# Minibinder variants against bacterial ribonuclease H

The surface that this 89-residue minibinder covered on bacterial ribonuclease H included a β-strand rich in aromatic side chains and the helices beside it, with charged residues around the patch. The binder laid its third helix across this site, flanked by residues from its other helices.

Target sequence: MSEPQRPHVVIFTDGACSGNPGPGGWGAILRFGEIEKELKGGENPTTNNRMELLAAISALEALKRSAIVDLTTDSQYVRQGITSWIFNWKKNGWRTSDKKPVKNVDLWQRLDAALKPHEVRWHWIKGHAGHAENERADELAREGLAENR

Starting binder sequence: MDEKVYKKAKEILDEFFEMLEKNFPELLKNEKDLEMIRENFKYVFSFLLSEFLLENGIKSPEEIFKYFRKYYGIMEEELLERIKKFRKR

This is the structural model for those sequences.
């Protein structure tokens, strides 16, 4: 046994924004077995989609070593990017068919970099459907928003 | 429910490979692109399987993770085999 096993981290994320653009916040819960860590932040001005991305990015960047990650989001924007868009973007140099940079490319590239050290599995849930961890991540996002009004 | 999940897992694999074969055949031929394909499949598979499970009333994260662990390896092996066969053409 020359190397320790990679830790398993369960992550729940959410973003919030008042207006679009407007003040925004993000929240994340990282779970390591029975231990939980809560993260939050915000920006002004921003958009909901940027806060959803930043929540995932910030949670992954908080990990200090390569991990097996189960990451849950309620963002259809993040889901569509990961499942449908990012593959084309990476192949095409992060540009649209008319050669302009893709929307939010700065955060998409940052997310791609944050994913690389880890074995990430993505999960989707409907927002505001009564899941305790999603509700707590939403609270954190709203706290971040309030702090950045 | 196991039978429905297996069918969905297979559907995800079938559609993913068809998308690659039709739209990105050059990626299927180049060994340098294999790790990108494997990573993207993992993301697509996990998202779509989780969505399917939620739509069918499986809301527990633990149960969703169990289904992912049960089927992902099998489908990834089949994906790699299909890529191998494509390269022989």
């Amino acid at each position: 046994m020359s190397e320790p096993q990679r830790p398993h981290v369960v992550i729940f994320t959410d973003g919030a924004c008042s207006g679009n653009p407007g003040p925004g916040g993000w929240g994340a819960i990282l779970r390591f077995g029975e231990i939980e860590k809560e993260l939050k932040g915000g920006e002004n001005p921003t958009t909901n989609n940027r806060m959803e991305l930043l929540a995932a990015i910030s949670a992954l960047e908080a990990l200090k070593r390569s991990a097996i990650v189960d990451l849950t989001t309620d963002s259809q924007y993040v889901r569509q990017g990961i499942t449908s868009w990012i593959f084309n973007w990476k192949k095409n140099g992060w540009r649209t068919s008319d050669k302009k940079p893709v929307k939010n490319v700065d955060l998409w590239q940052r997310l791609d970099a944050a994913l690389k050290p880890h074995e990430v599995r993505w999960h989707w849930i409907k927002g505001h459907a009564g899941h305790a961890e999603n509700e707590r991540a939403d609270e954190l996002a709203r706290e971040g928003l309030a702090e950045n009004r | 429910m196991d039978e429905k999940v297996y069918k969905k897992a297979k559907e995800i694999l079938d559609e993913f490979f068809e998308m690659l074969e039709k739209n990105f055949p050059e990626l299927l031929k180049n060994e340098k692109d294999l790790e990108m394909i494997r990573e993207n499949f993992k993301y697509v598979f996990s998202f779509l399987l989780s969505e399917f499970l939620l739509e069918n009333g499986i809301k527990s994260p633990e149960e969703i993770f169990k289904y992912f662990r049960k089927y992902y390896g099998i489908m990834e092996e089949e994906l790699l085999e299909r890529i191998k066969k494509f390269r022989k053409r």

All structures and binding effects described here were computed, not measured. Each variant was made from the best design so far and compared with it.

## F to L at position 24 and F to E at position 47

This variant, assessed against the target, showed a predicted loss in affinity. Binder F24 had rested on target F87 and N88, while binder F47 had sat among target residues including I82, W122 and W124. The variant could not be placed reliably, so its contacts were unknown. Burying a charge at position 47 was a plausible cause, but the two mutations were not separated. Neither was kept.

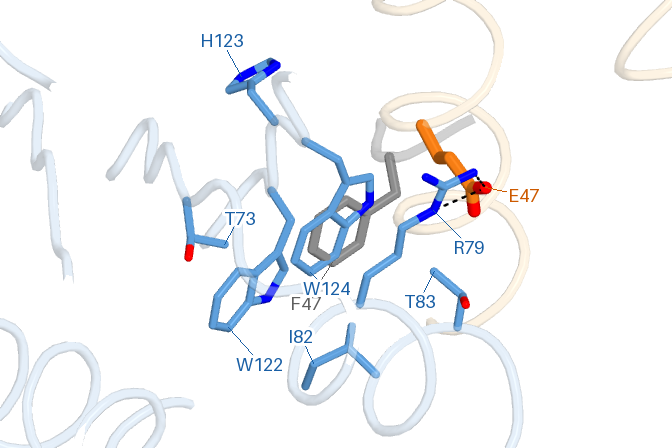
F to E at binder position 47, with the old side chain in gray, the new one in orange, and target residues including I82, W122 and W124 in blue. These views use one predicted model apiece and draw its polar contacts as dashes; the description keeps to bonds found in a majority of the models.

## F to Y at position 24

Predicted binding held with this mutation. In its binder loop, tyrosine kept the ring contact with target F87 and formed a hydrogen bond to target N88, which phenylalanine had only leaned on. Binder P61 also met target F12. These additions brought no clear advantage, and the starting design remained the best so far.

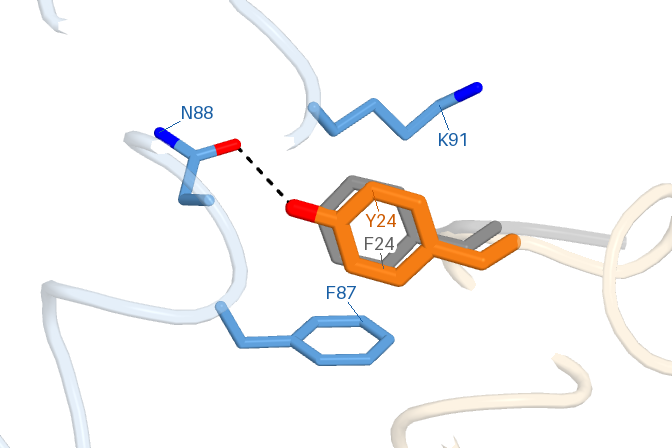
F to Y at binder position 24, beside target F87, N88 and K91.

## L to Y at position 54

According to the structural model, this mutation increased binding. Leucine, late in the binder's third helix, had reached only target I125. Tyrosine spread across target W124, I125 and K126, and binder P61 gained contact with target F12. Either the broader ring or the removal of a poorly suited leucine could have helped. Y54 was carried forward.

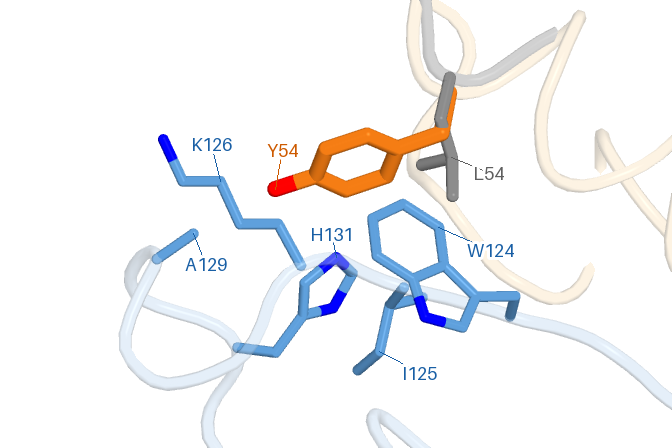
L to Y at binder position 54, with target W124, I125 and K126.

## K to R at position 42

This mutation was modeled next and appeared to enhance binding. Lysine, in the third helix, had made a salt bridge with target E119. Arginine instead lay against target E119 and R121 and hydrogen-bonded to the backbone of target V120. A close approach between the positive charges of binder R69 and target R121 also disappeared. Arginine's flat guanidinium group can both stack and donate hydrogen bonds, which may have suited this strand. R42 was carried forward.

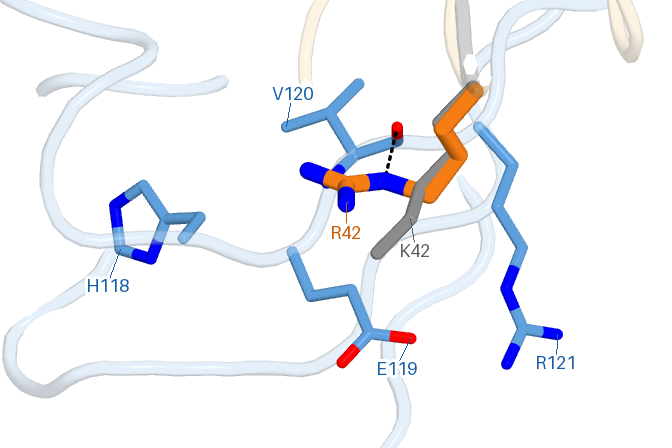
K to R at binder position 42, with target E119, V120 and R121.

## M to T at position 36 and V to T at position 44

The prediction for this variant was essentially no change in affinity. Both positions lay in the third helix. Binder T36 still met target F87, as methionine had, while T44 only grazed target T83, where valine had made fuller contact. Small polar side chains seemed tolerable here, but the pair was not adopted.

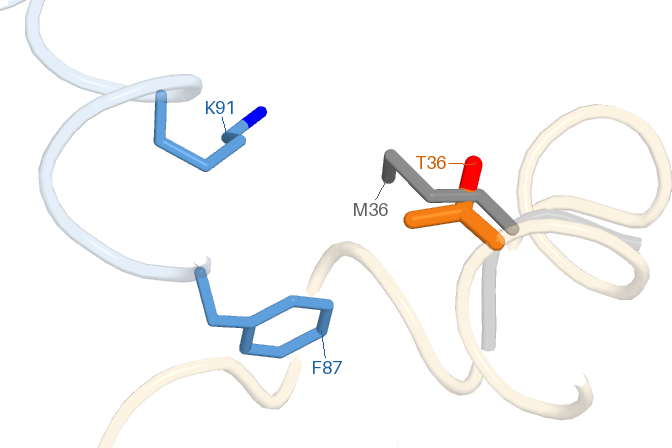
M to T at binder position 36, near target F87 and K91.

## M to W at position 19 and V to I at position 44

Computed binding stayed about level with these mutations. M19, in the binder's first helix, had made no consistent contact, whereas tryptophan reached target F87. Isoleucine took over valine's contact with target T83, and binder M36 picked up target K91. The added hydrophobic bulk gave no evident benefit and was not kept.

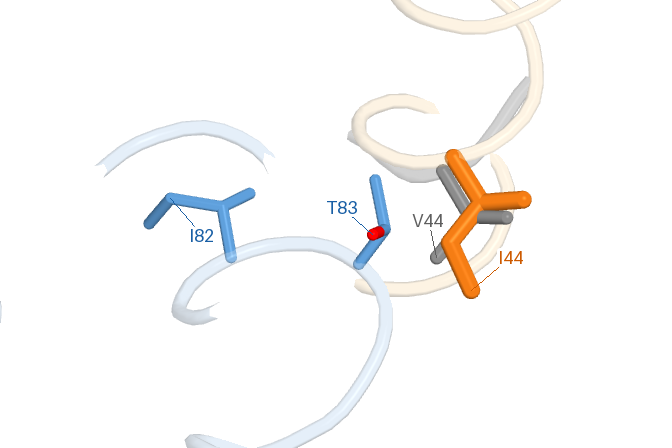
V to I at binder position 44, next to target I82 and T83.

## R to H at position 42 and S to M at position 46

In the model, these mutations sharply decreased binding. Binder R42 and S46 had hydrogen-bonded to the target backbone at V120 and W122, respectively, and no dependable arrangement of the new complex emerged. Histidine lacks arginine's reach and methionine lacks serine's hydroxyl, so either might have disrupted the fit along the strand. Both were discarded.

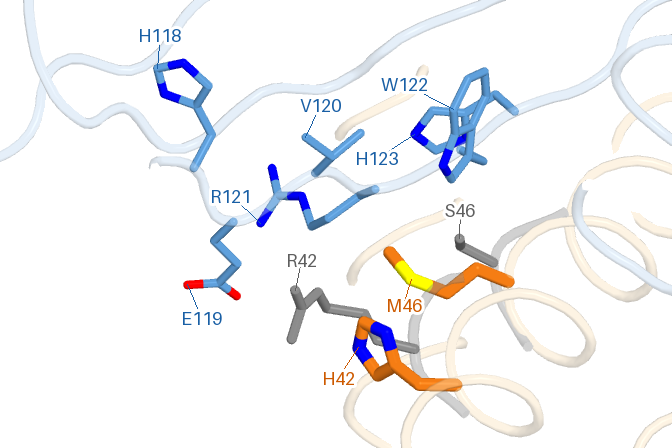
R to H at binder position 42 and S to M at position 46, along target H118 through H123.

## F to Y at position 24 and F to M at position 47

Modeled together, these mutations appeared to strengthen binding. Binder Y24 retained the contacts with target F87, N88 and K91 and added a hydrogen bond to N88. Binder M47 gave up target T73 and V78 but stayed among R79, I82, T83 and W122 through W124, preserving the backbone-to-backbone hydrogen bond with W122. Binder I64 lost its contact with target H123.

Flexible methionine may have settled into this largely hydrophobic site more easily than a rigid ring. Tyrosine alone had been neutral, but in an earlier design, so the gain could not be assigned firmly to methionine. Both mutations were carried forward.

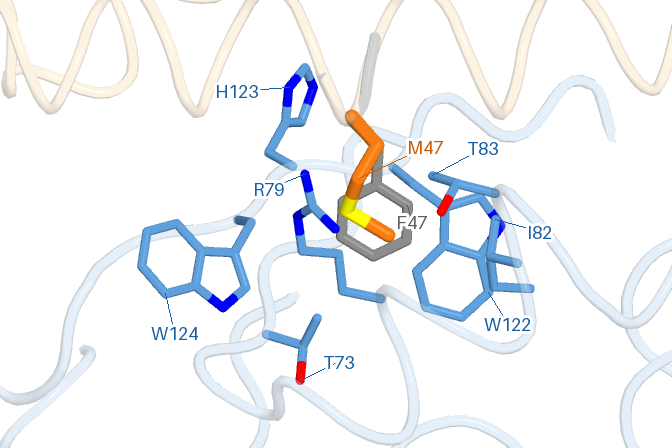
F to M at binder position 47, among target R79, I82, T83, W122 and W124.

## E to V at position 62

Evaluated against the target, this variant gave no appreciable change in predicted affinity. Neither glutamate nor valine at this fourth-helix position engaged the target steadily, which probably explained why removing the charge mattered little. E62 stayed.

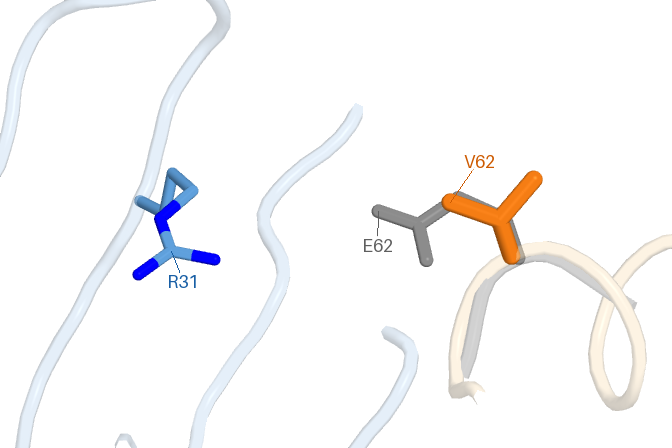
E to V at binder position 62, shown with target R31.

## S to E at position 46 and R to W at position 69

Predicted binding worsened greatly with this pair. Binder S46 had sat against target R121 and bonded to the W122 backbone, while R69, in the fourth helix, had only brushed R121. The variant's position on the target was too uncertain to read contacts from. Glutamate is longer than serine and cannot stand in as a hydrogen-bond donor, a possible cause, although tryptophan could also have contributed. Neither was retained.

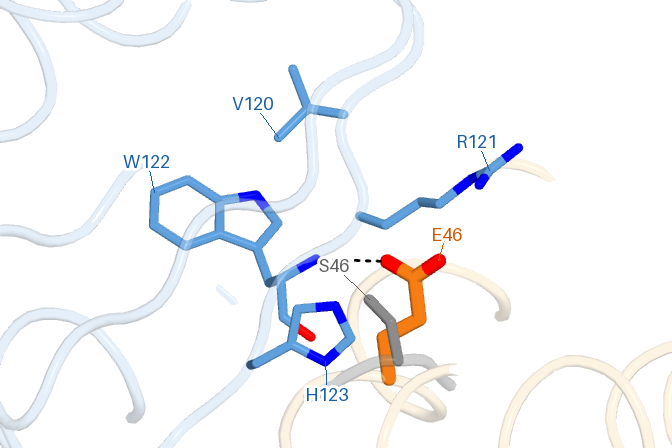
S to E at binder position 46, facing target R121, W122 and H123.

## R to F at position 42

The structural model indicated a large decrease in binding for this mutation. Phenylalanine still lay against target E119 and R121 but could not hydrogen-bond to the V120 backbone. Binder Y43 lost target I82 and V120, and binder S50 traded its bond to the target W124 backbone for one to H123. A new contact between binder I37 and target F87 did not compensate. Losing the polar anchor may have shifted the helix, and R42 was kept.

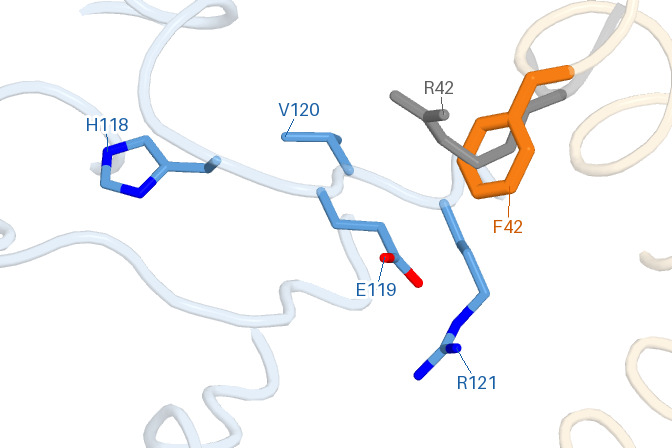
R to F at binder position 42, against target E119, V120 and R121.

## E to I at position 51

When modeled, this mutation appeared to leave binding unaffected. Glutamate, in the third helix, had formed a salt bridge with target R79 and touched target W124. Isoleucine made nonpolar contact with both. Binder I64 gained target H123, while binder Y43 lost target I82. The new packing may have offset the missing salt bridge, or the bridge may have contributed little. E51 remained.

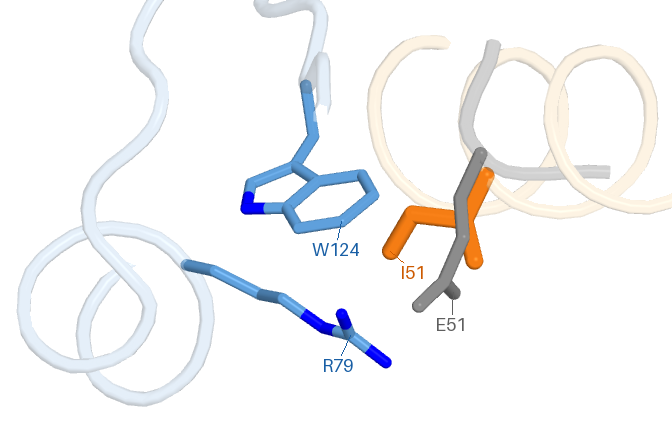
E to I at binder position 51, with target R79 and W124.

## S to M at position 50 and E to W at position 51

This variant showed a large loss in computed affinity. Binder S50 had touched target H123 and hydrogen-bonded to the W124 backbone, next to binder E51's salt bridge with target R79. No trustworthy complex was obtained after the change. Since isoleucine had been tolerated at position 51, the lost salt bridge seemed a less likely cause than crowding or the missing serine hydroxyl. The pair was dropped.

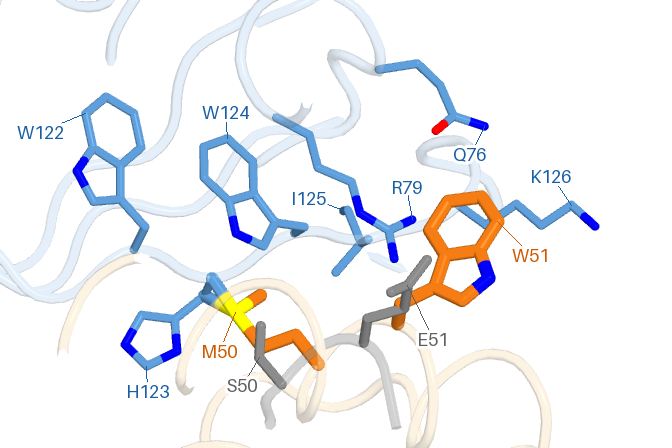
S to M at binder position 50 and E to W at position 51, near target R79, H123 and W124.

## L to V at position 48 and F to Y at position 65

Expected binding was about the same with these mutations. Shortening binder L48 to valine left it scarcely in reach of target T83. In the fourth helix, tyrosine covered target V10, D70 and H123 just as phenylalanine had, suggesting room for a hydroxyl but little use for one. The best design so far was unchanged.

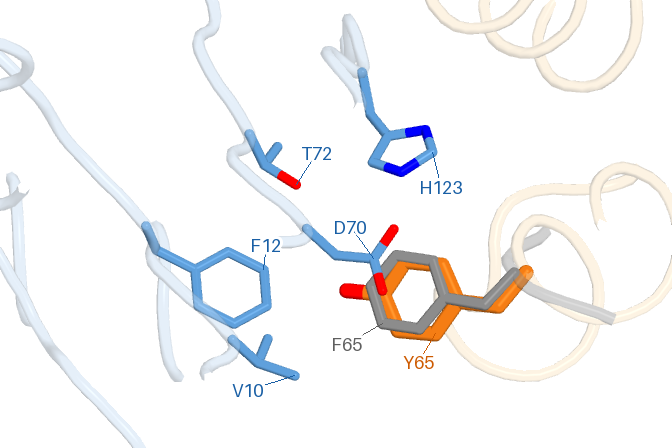
F to Y at binder position 65, beside target V10, D70 and H123.

## S to W at position 46

According to the model, this mutation greatly reduced binding. Tryptophan touched target R121 and H123, but serine's hydrogen bond to the W122 backbone was gone. Binder R42, P61 and F65 also lost contact with target R121, F12 and V10, respectively. The bulky ring probably wedged the surfaces apart, in keeping with both earlier variants that enlarged position 46. Serine was retained.

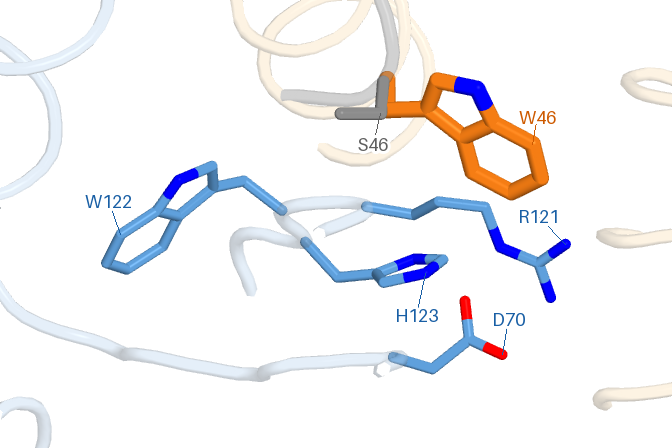
S to W at binder position 46, with target D70, R121, W122 and H123.

## Y to A at position 54

This mutation appeared to leave modeled binding much as it was. Tyrosine had rested on target I125 and K126, whereas alanine made no lasting contact. The ring therefore seemed dispensable in this design, and its earlier advantage over leucine was hard to explain by contact alone. Y54 stayed.

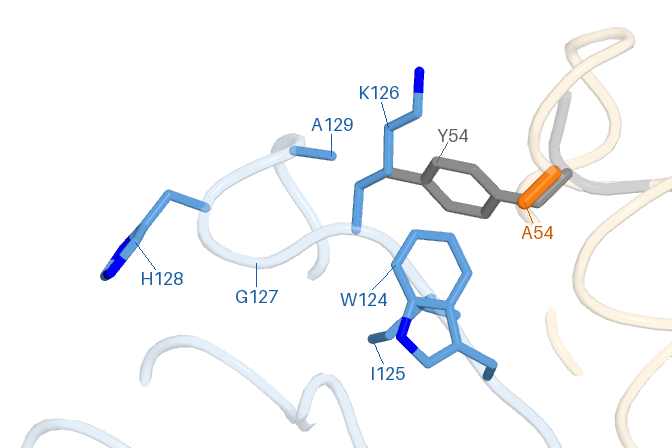
Y to A at binder position 54, near target I125 and K126.

## Y to G at position 43

Against the target, this variant showed no real change in predicted affinity. Binder Y43 had nestled among target I82, L115, V120 and W122. Glycine only skimmed I82 and W122, although binder S46 gained contact with W122. The contacts did not explain why removing so large a side chain from a helix cost so little. The mutation was not adopted.

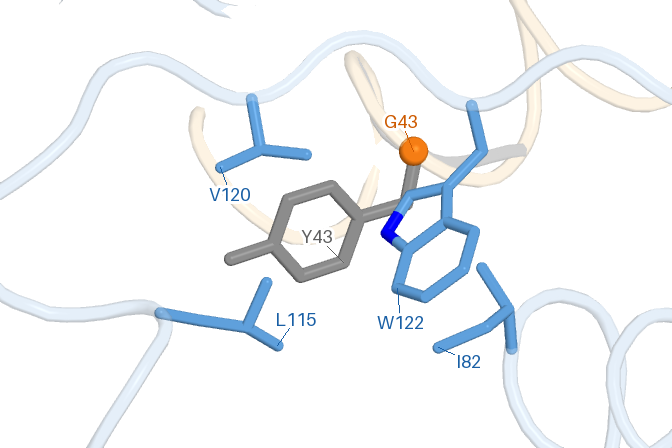
Y to G at binder position 43, with target I82, L115, V120 and W122.

## Y to I at position 54

Predicted binding worsened with this mutation. Isoleucine kept target I125 but lost K126, and binder Y24 no longer rested against target N88. Because alanine had been tolerated, reduced contact at position 54 was an insufficient explanation. Branched aliphatic side chains, including the original leucine, may have fitted awkwardly here. Tyrosine was kept.

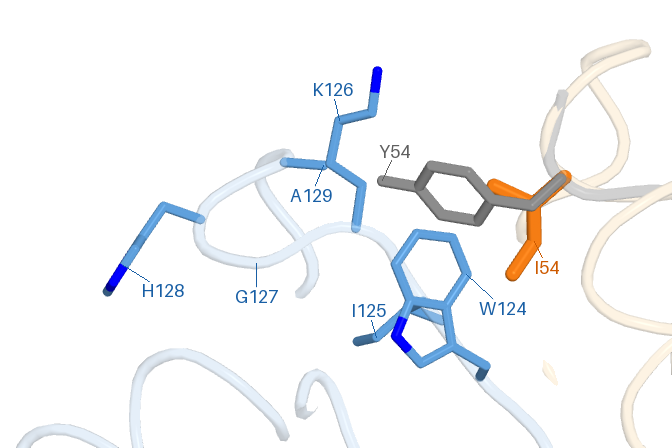
Y to I at binder position 54, alongside target W124 through A129.

## Y to W at position 54 and I to F at position 64

The structural model gave weaker binding for this pair. Tryptophan touched target I125 and A129, where tyrosine had touched I125 and K126. In the fourth helix, F64 lay against target H123, which isoleucine had hardly reached. Either larger ring could have disturbed the fit, but the contacts showed no clear cause. Neither was carried forward.

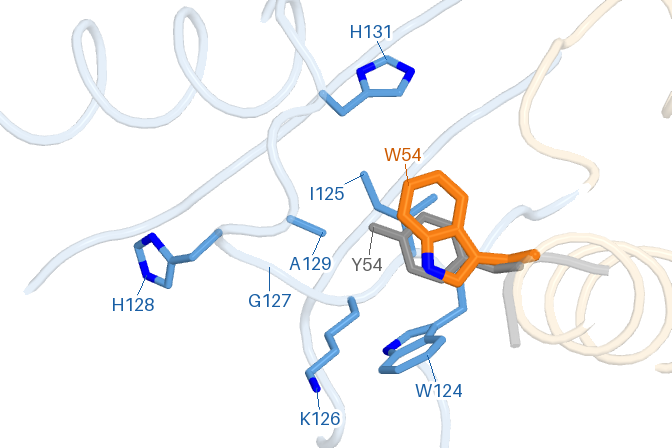
Y to W at binder position 54, with target I125, K126, A129 and H131.

## The final design

The best design overall carried F to Y at position 24, K to R at position 42, F to M at position 47 and L to Y at position 54. Its predicted binding was far better than that of the start, and its interface was modeled with confidence.

Final binder sequence: MDEKVYKKAKEILDEFFEMLEKNYPELLKNEKDLEMIRENFRYVFSMLLSEFLYENGIKSPEEIFKYFRKYYGIMEEELLERIKKFRKR

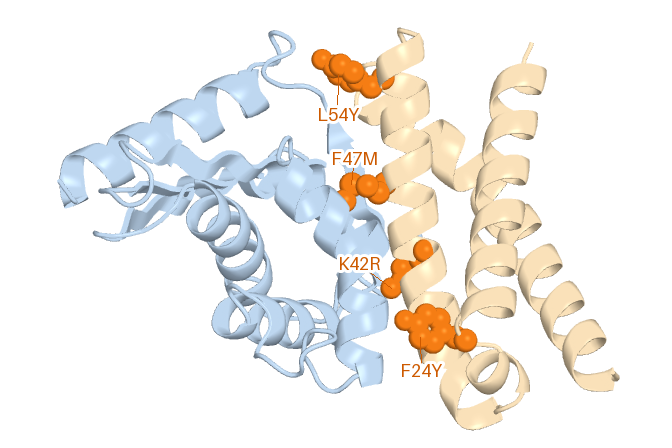
The whole final complex, with the target in pale blue, the binder in pale orange and the side chains that differ from the start as orange spheres.

## What the predictions favored

The predictions favored a binder helix that hydrogen-bonded to the backbone of the target strand: arginine at position 42 to V120, serine at 46 and the backbone of 47 to W122, and serine at 50 to W124. They also favored a hydrophobic side chain at 47, with methionine there and tyrosine at 24, against target F87 and N88, the best pairing tried. At binder position 54, tyrosine did better than leucine or isoleucine, though alanine served about as well.

Binder positions 19, 36, 43, 44, 48, 62 and 65 tolerated the mutations tried, and 51 accepted isoleucine, so extra contact alone was a poor guide. The clearest things to avoid were bulk at 46 and phenylalanine in place of arginine at 42. Glutamate at 47 and large side chains at 50 and 51, or at 54 and 64, also looked unfavorable, although that evidence came only from paired mutations.